Q: The target is a DksA C4-type domain-containing protein from Methylobacterium sp. Leaf86, possibly just one domain of it.

Target sequence: MLSCEAIVEDASGAMDLLAKRVVVAERERTEAVTELKSARFRHEQTTRCAGCGERKHTPLRVDAMGGYVCMTCIDKRLHELLAKEGEAA

Starting binder, a 92-residue minibinder: SERAERVKNIIKDKREDFEEIRSQYEEVKEARSRRSMLKIIALVKRLNRIVILLMHLVQDLVDSGEASEEIFDLYDDLMEDINEFMDDVLSQ

Co-folded model of the target and the binder:
């Protein structure tokens, strides 16, 4: 069917097409990952604090406190721990 | 972009600040005293200011379309470690 010369040229052309497809696929993956991470970041900005129930900036997730929590609830928990140490002393 | 590069470098700087905070926490966590707890509170307040700064910087990049996968990787890796740290501190 194909001559030896045509087979070699055909293989080189297939390699070029694969290289272009890899570049496109990597760009599409990067764009999709960036969109997902942007959406996840925005979601974190709209969560309700697990400590007080108010919609606040809750960039920190603290499983011991039930999830995403605001800085006020973190501070309150720390002062509760401080008071506990005072009793144990 | 130039702004994105600055934010990337700030995230790297704040990673170092977090590692220092974590190291200082490790020095005092076993003391179980009022003085050590006051130190821990100061460390957490310093860390919370870092988190708020980074959150705002990343938000600005997201809003301007300048956020990149590399920025999110750096930010998310740091925040994962910070979340683990805060969970340890607050689970006592």

Where is the site?

A: The binder's second and third helices lie across a target helix bearing K37, F41 and R42, a strand stretch around L60 and R61, and a largely hydrophobic helical face including M71, L78 and L82. Every structure and outcome here is a computed prediction, with nothing measured at the bench.

Q: All edits are to the binder, and the starting design is the running best. How does round 1, M55L with N83V, fare?

A: It ranks far worse. M55, in helix 2, touches target Q45, H57 and P59, whereas leucine meets F41 instead. In helix 3, valine cannot make N83's hydrogen bond to the target's R61 backbone. Either change could be responsible.

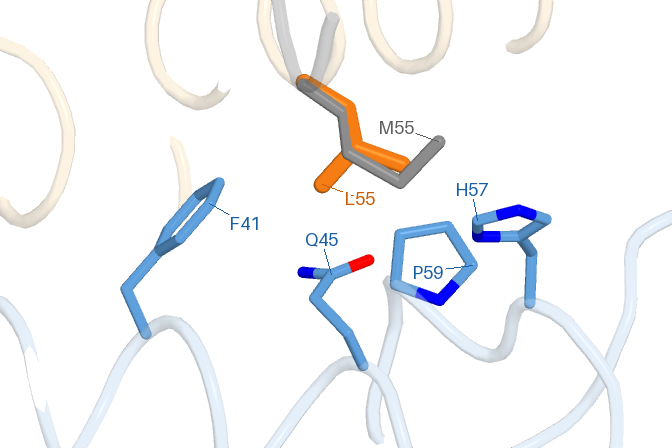
M55L near target F41, Q45, H57 and P59, with the old side chain gray, the new one orange and target residues blue. Dashes in these pictures mark polar contacts in a single prediction; the text counts only contacts that most of the models share.

Q: Round 2 tries R34K and L38R, both in helix 2.

A: The ranking is essentially unchanged. K34 settles against target L82 and G86, where arginine only grazes L82. R38 keeps leucine's contact with L82, perhaps through the nonpolar stem of its side chain.

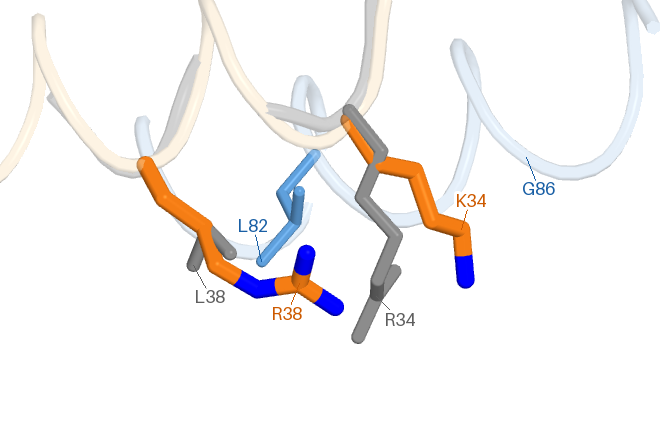
R34K and L38R beside target L82 and G86.

Q: What about V62I in round 3?

A: It is level by the score, so it is not kept. The larger side chain, late in helix 2, trades target R42 for S38 and F41. Binder Y75 gains a hydrogen bond to target Q45, but binder I52 leaves target M71.

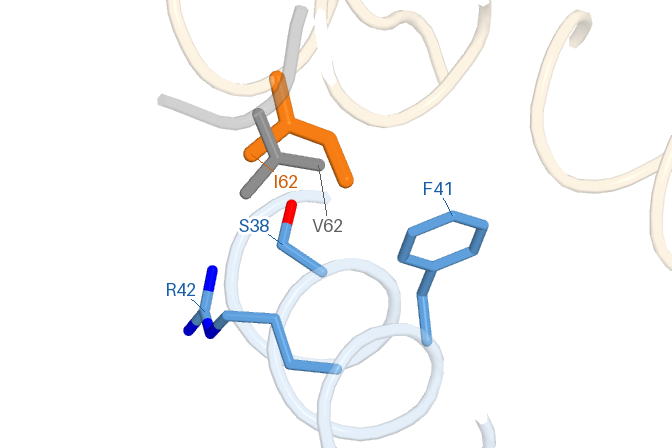
V62I with target S38, F41 and R42.

Q: Round 4 combines R34E, V44A and Y75G.

A: That is a large predicted loss, and the binder can no longer be placed reliably. The edits shrink V44, which rests on target L78, remove the ring that meets target F41, and reverse a charge near target L82. Lost packing is a plausible cause, and glycine may also weaken helix 3.

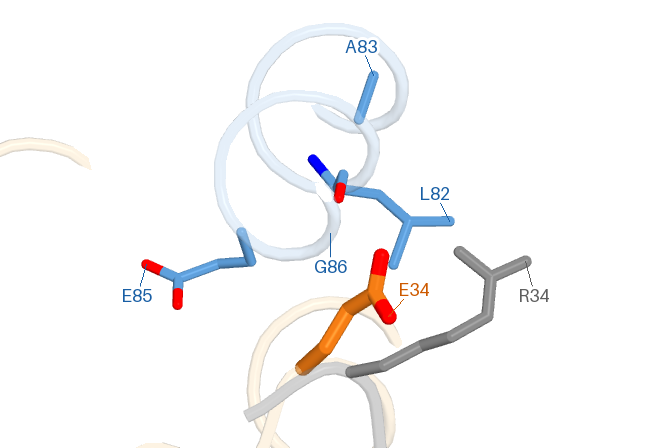
R34E, overlaid on the earlier pose, near target L82, A83, E85 and G86.

Q: And R32E, E69R and N83E in round 5?

A: Together they are expected to reduce affinity sharply. Loop residue 32 loses its faint contact with target E85. Position 69 gives up target R29 and V33 for a salt bridge with E35. E83 still hydrogen-bonds to the target's R61 backbone and adds a salt bridge to R42, so new charge pairs do not guarantee a gain.

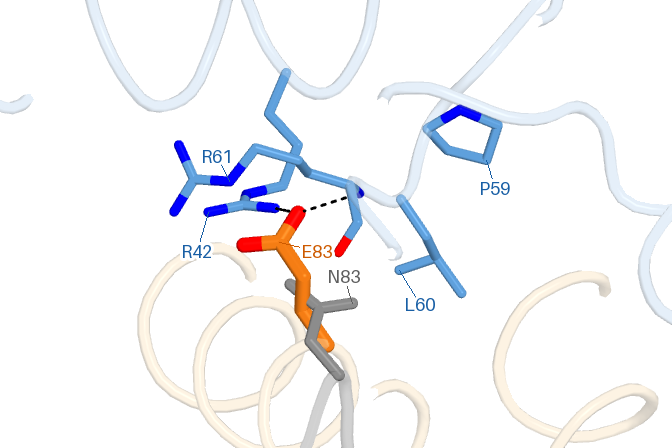
N83E among target R42, P59, L60 and R61.

Q: Round 6 brings R32H, S68V and L90F.

A: No real change is predicted. Loop positions 32 and 68 still just brush target E85 and T34. F90, late in helix 3, keeps leucine's neighbours, target V62, I74, R77 and L78, and reaches M65 and L81, while binder D87 loses its hydrogen bond to the target's A64 backbone. The pocket seems to accept a ring without rewarding it.

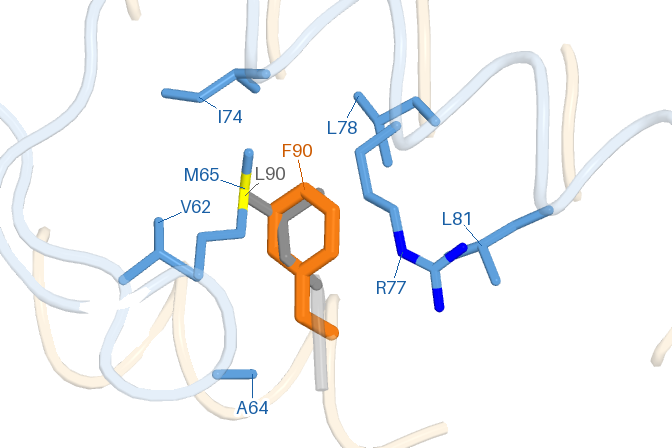
L90F amid target V62, A64, M65, I74, R77, L78 and L81.

Q: How do I41V and N83Y do in round 7?

A: The pair is inferior by the score. Shortened to valine, position 41 in helix 2 keeps target L78 but loses H79 and L82. Tyrosine lies against target L60 and R61 without asparagine's backbone hydrogen bond. Binder V51 and I52 also leave target M71, suggesting a looser fit along helix 2.

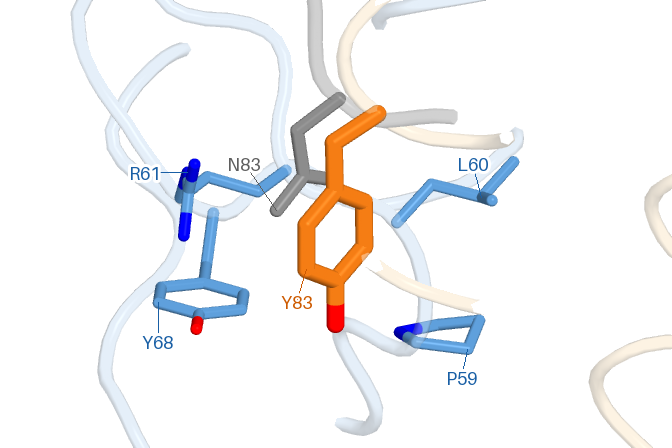
N83Y beside target P59, L60, R61 and Y68.

Q: Round 8 is L38M alone.

A: It ranks about the same. Methionine touches target L82 just as leucine and arginine do, so this position appears permissive.

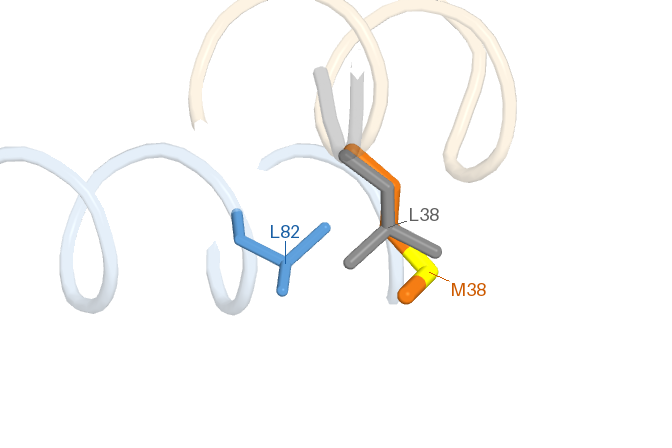
L38M next to target L82.

Q: What follows from F72N, Y75M and L90K in round 9?

A: A large predicted loss, with no dependable binding arrangement. Helix 3 sheds both rings that meet target F41, and lysine puts a charge where leucine sits among mostly hydrophobic target side chains, beside the positive R77. Each could hurt, but their effects cannot be separated.

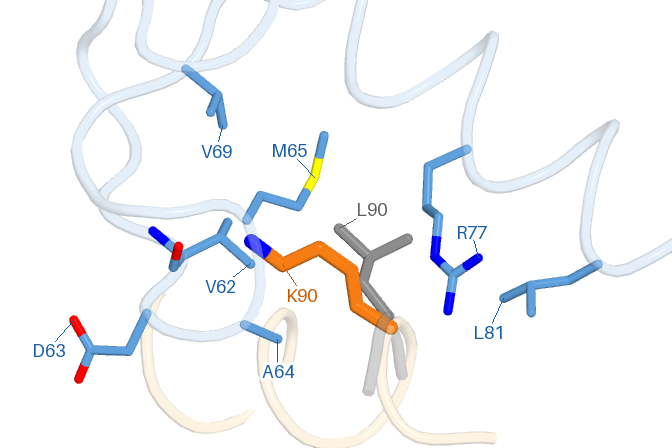
L90K, overlaid on the earlier pose, near target V62, D63, A64, M65, V69, R77 and L81.

Q: Round 10 makes the edit E69D.

A: Predicted affinity holds steady. The shorter acid, early in helix 3, leaves target R29 and V33 and pairs with K37. One salt bridge apparently substitutes for another, and the starting design remains the running best.

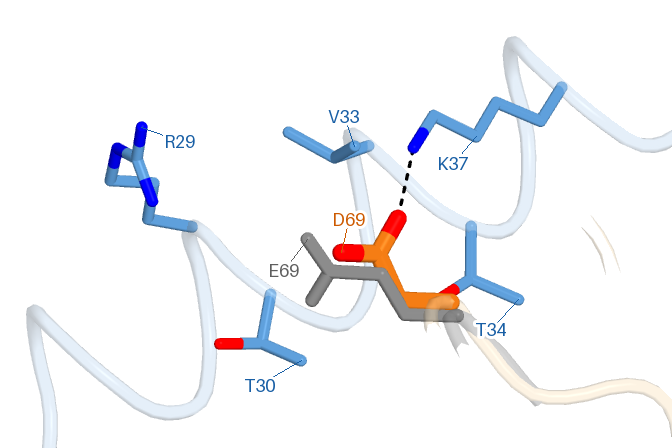
E69D with target R29, T30, V33, T34 and K37.

Q: Round 11 pairs M55Q with F72L.

A: This ranks better and becomes the running best. Glutamine occupies methionine's site but adds hydrogen bonds to target Q45, H57 and the P59 backbone, so an amide plausibly suits this polar patch. L72 lacks phenylalanine's steady contacts with target K37, S38 and F41, and binder E69 and D73 lose their salt bridges. The new hydrogen bonds may outweigh that, though neither edit is tested alone.

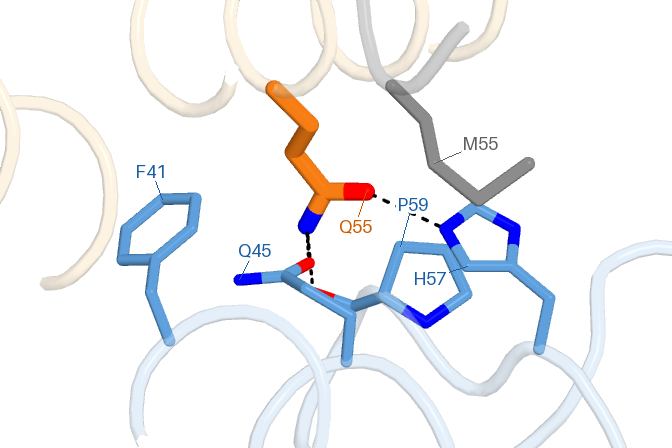
M55Q with target F41, Q45, H57 and P59.

Q: What does L54I do in round 12?

A: It is superior by the score and is carried forward. Neither residue at this helix 2 position makes a lasting target contact, so direct contacts do not explain the gain. The effect may be indirect: binder V62 now meets target R42, while binder I41 leaves target H79.

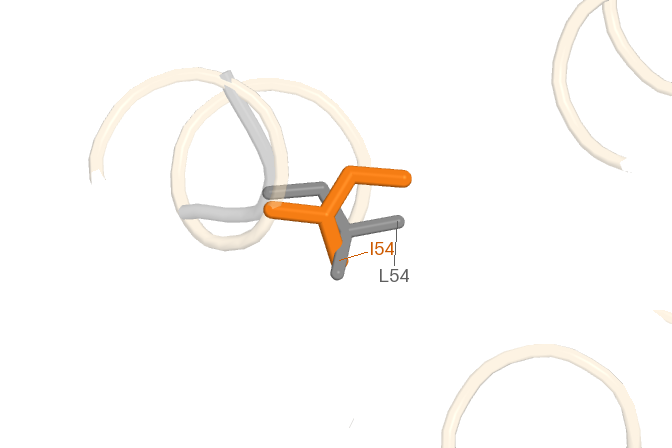
L54I, with the old binder overlaid on the new pose and no target residue near enough to draw.

Q: Round 13 applies R34M and M37G.

A: They are expected to reduce affinity. M34 gains contact with target L82, but G37 has no side chain to cover target L81 and L82 as M37 does. Binder Q55 also loses its hydrogen bond to target H57. Stripped packing and glycine's poor helix propensity are likely contributors.

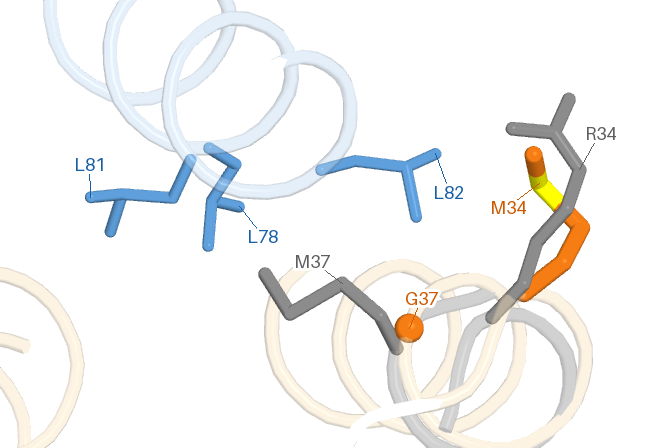
M37G and R34M near target L78, L81 and L82.

Q: And L72K with D87K in round 14?

A: The design is far inferior by the score, and the binder shifts position. L72, which touches target K37 and S38 in the running best, becomes a lysine with no stable partner, possibly repelled by K37. D87, in helix 3, hydrogen-bonds to the target's D63 and A64 backbone, whereas lysine only skims A64. Those bonds may matter more than relieving the repulsion from D63's side chain.

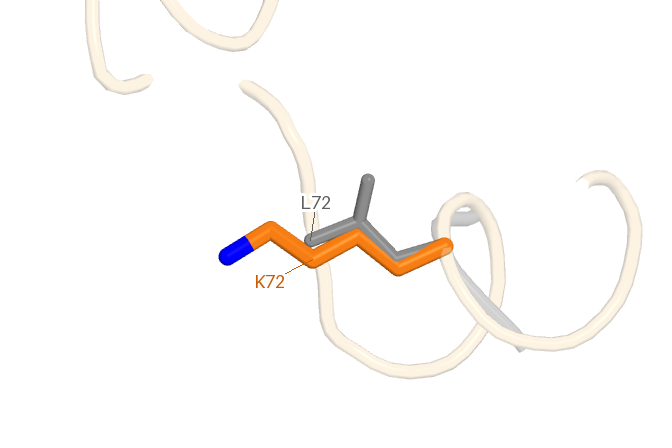
L72K, with the old binder overlaid on the new pose and no target residue near enough to draw.

Q: Round 15 tries V62I, A67P and D76E.

A: The result is a predicted gain, and all three edits join the running best. I62 meets target S38, F41 and R42, as valine does here. P67, in the loop before helix 3, rests against target T34, which alanine hardly reaches. The longer E76 forms salt bridges with target K37 and R40, where aspartate has by now no steady partner. Since V62I alone is neutral in round 3, the other edits are likelier sources, although the background differs.

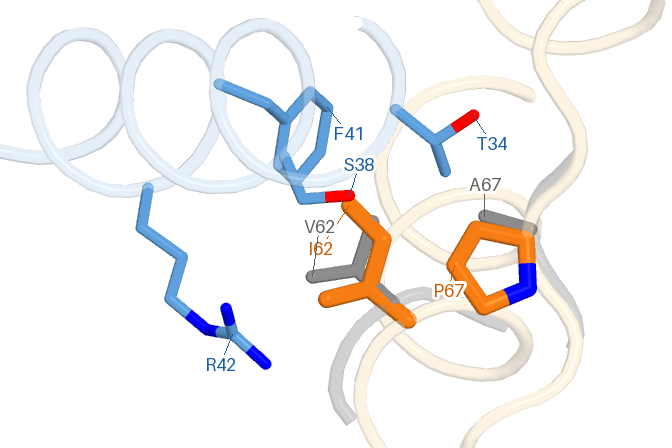
V62I and A67P with target T34, S38, F41 and R42.

Q: How about K45H and L72R in round 16?

A: They rank far worse. H45, in helix 2, gains a hydrogen bond to target D75, but arginine at 72 abandons target T34 and K37 for E35 and L36. Binder I52 also loses target P59 and M71. As in round 14, a positive charge near target K37 is suspect, though again another edit accompanies it.

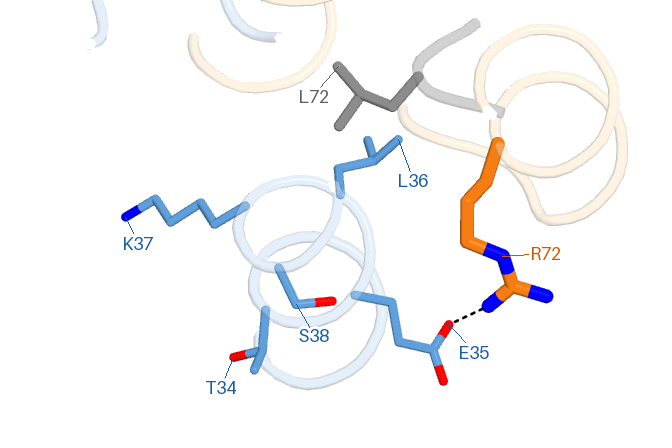
L72R with target T34, E35, L36, K37 and S38.

Q: Which design is best overall?

A: The one from round 15, carrying L54I, M55Q, V62I, A67P, F72L and D76E. It ranks far better than the start, and its interface is predicted with confidence.

Final sequence: SERAERVKNIIKDKREDFEEIRSQYEEVKEARSRRSMLKIIALVKRLNRIVILIQHLVQDLIDSGEPSEEILDLYEDLMEDINEFMDDVLSQ

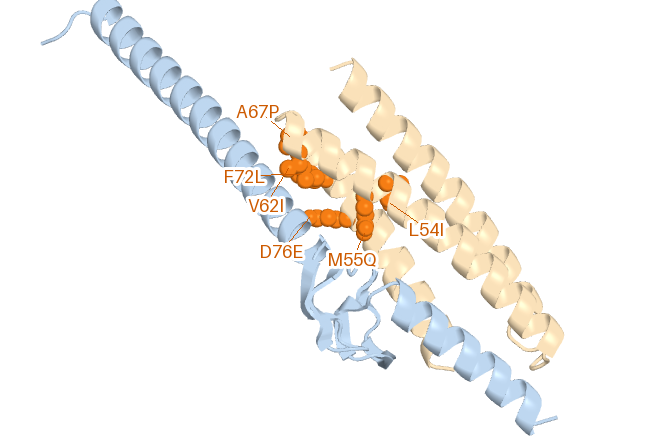
The whole final complex, with the target pale blue, the binder pale orange and side chains that differ from the start as orange spheres.

Q: What does this target want from a binder?

A: The predictions favor hydrophobic cover for target L78, L81 and L82, supplied by binder M37, I41, V44 and L90, with phenylalanine apparently tolerated at 90. Target F41 is surrounded by binder V58, I62 and Y75, and target T34 meets binder P67 and L72.

At the polar parts, they favor binder Q55 bonding to the target's P59 backbone, and binder N83 and D87 bonding to the backbone at target R61, D63 and A64. Acids at binder 69, 73 and 76 complement target R29, K37 and R40. Isoleucine is preferred to leucine at binder 54, away from the interface, while binder 38 is forgiving.

The predictions argue against shrinking the hydrophobic contacts, putting glycine in the helices, replacing binder N83, or adding positive charge at binder 69, 72, 87 or 90. These cautions come from combined edits, so they are less certain for any single position.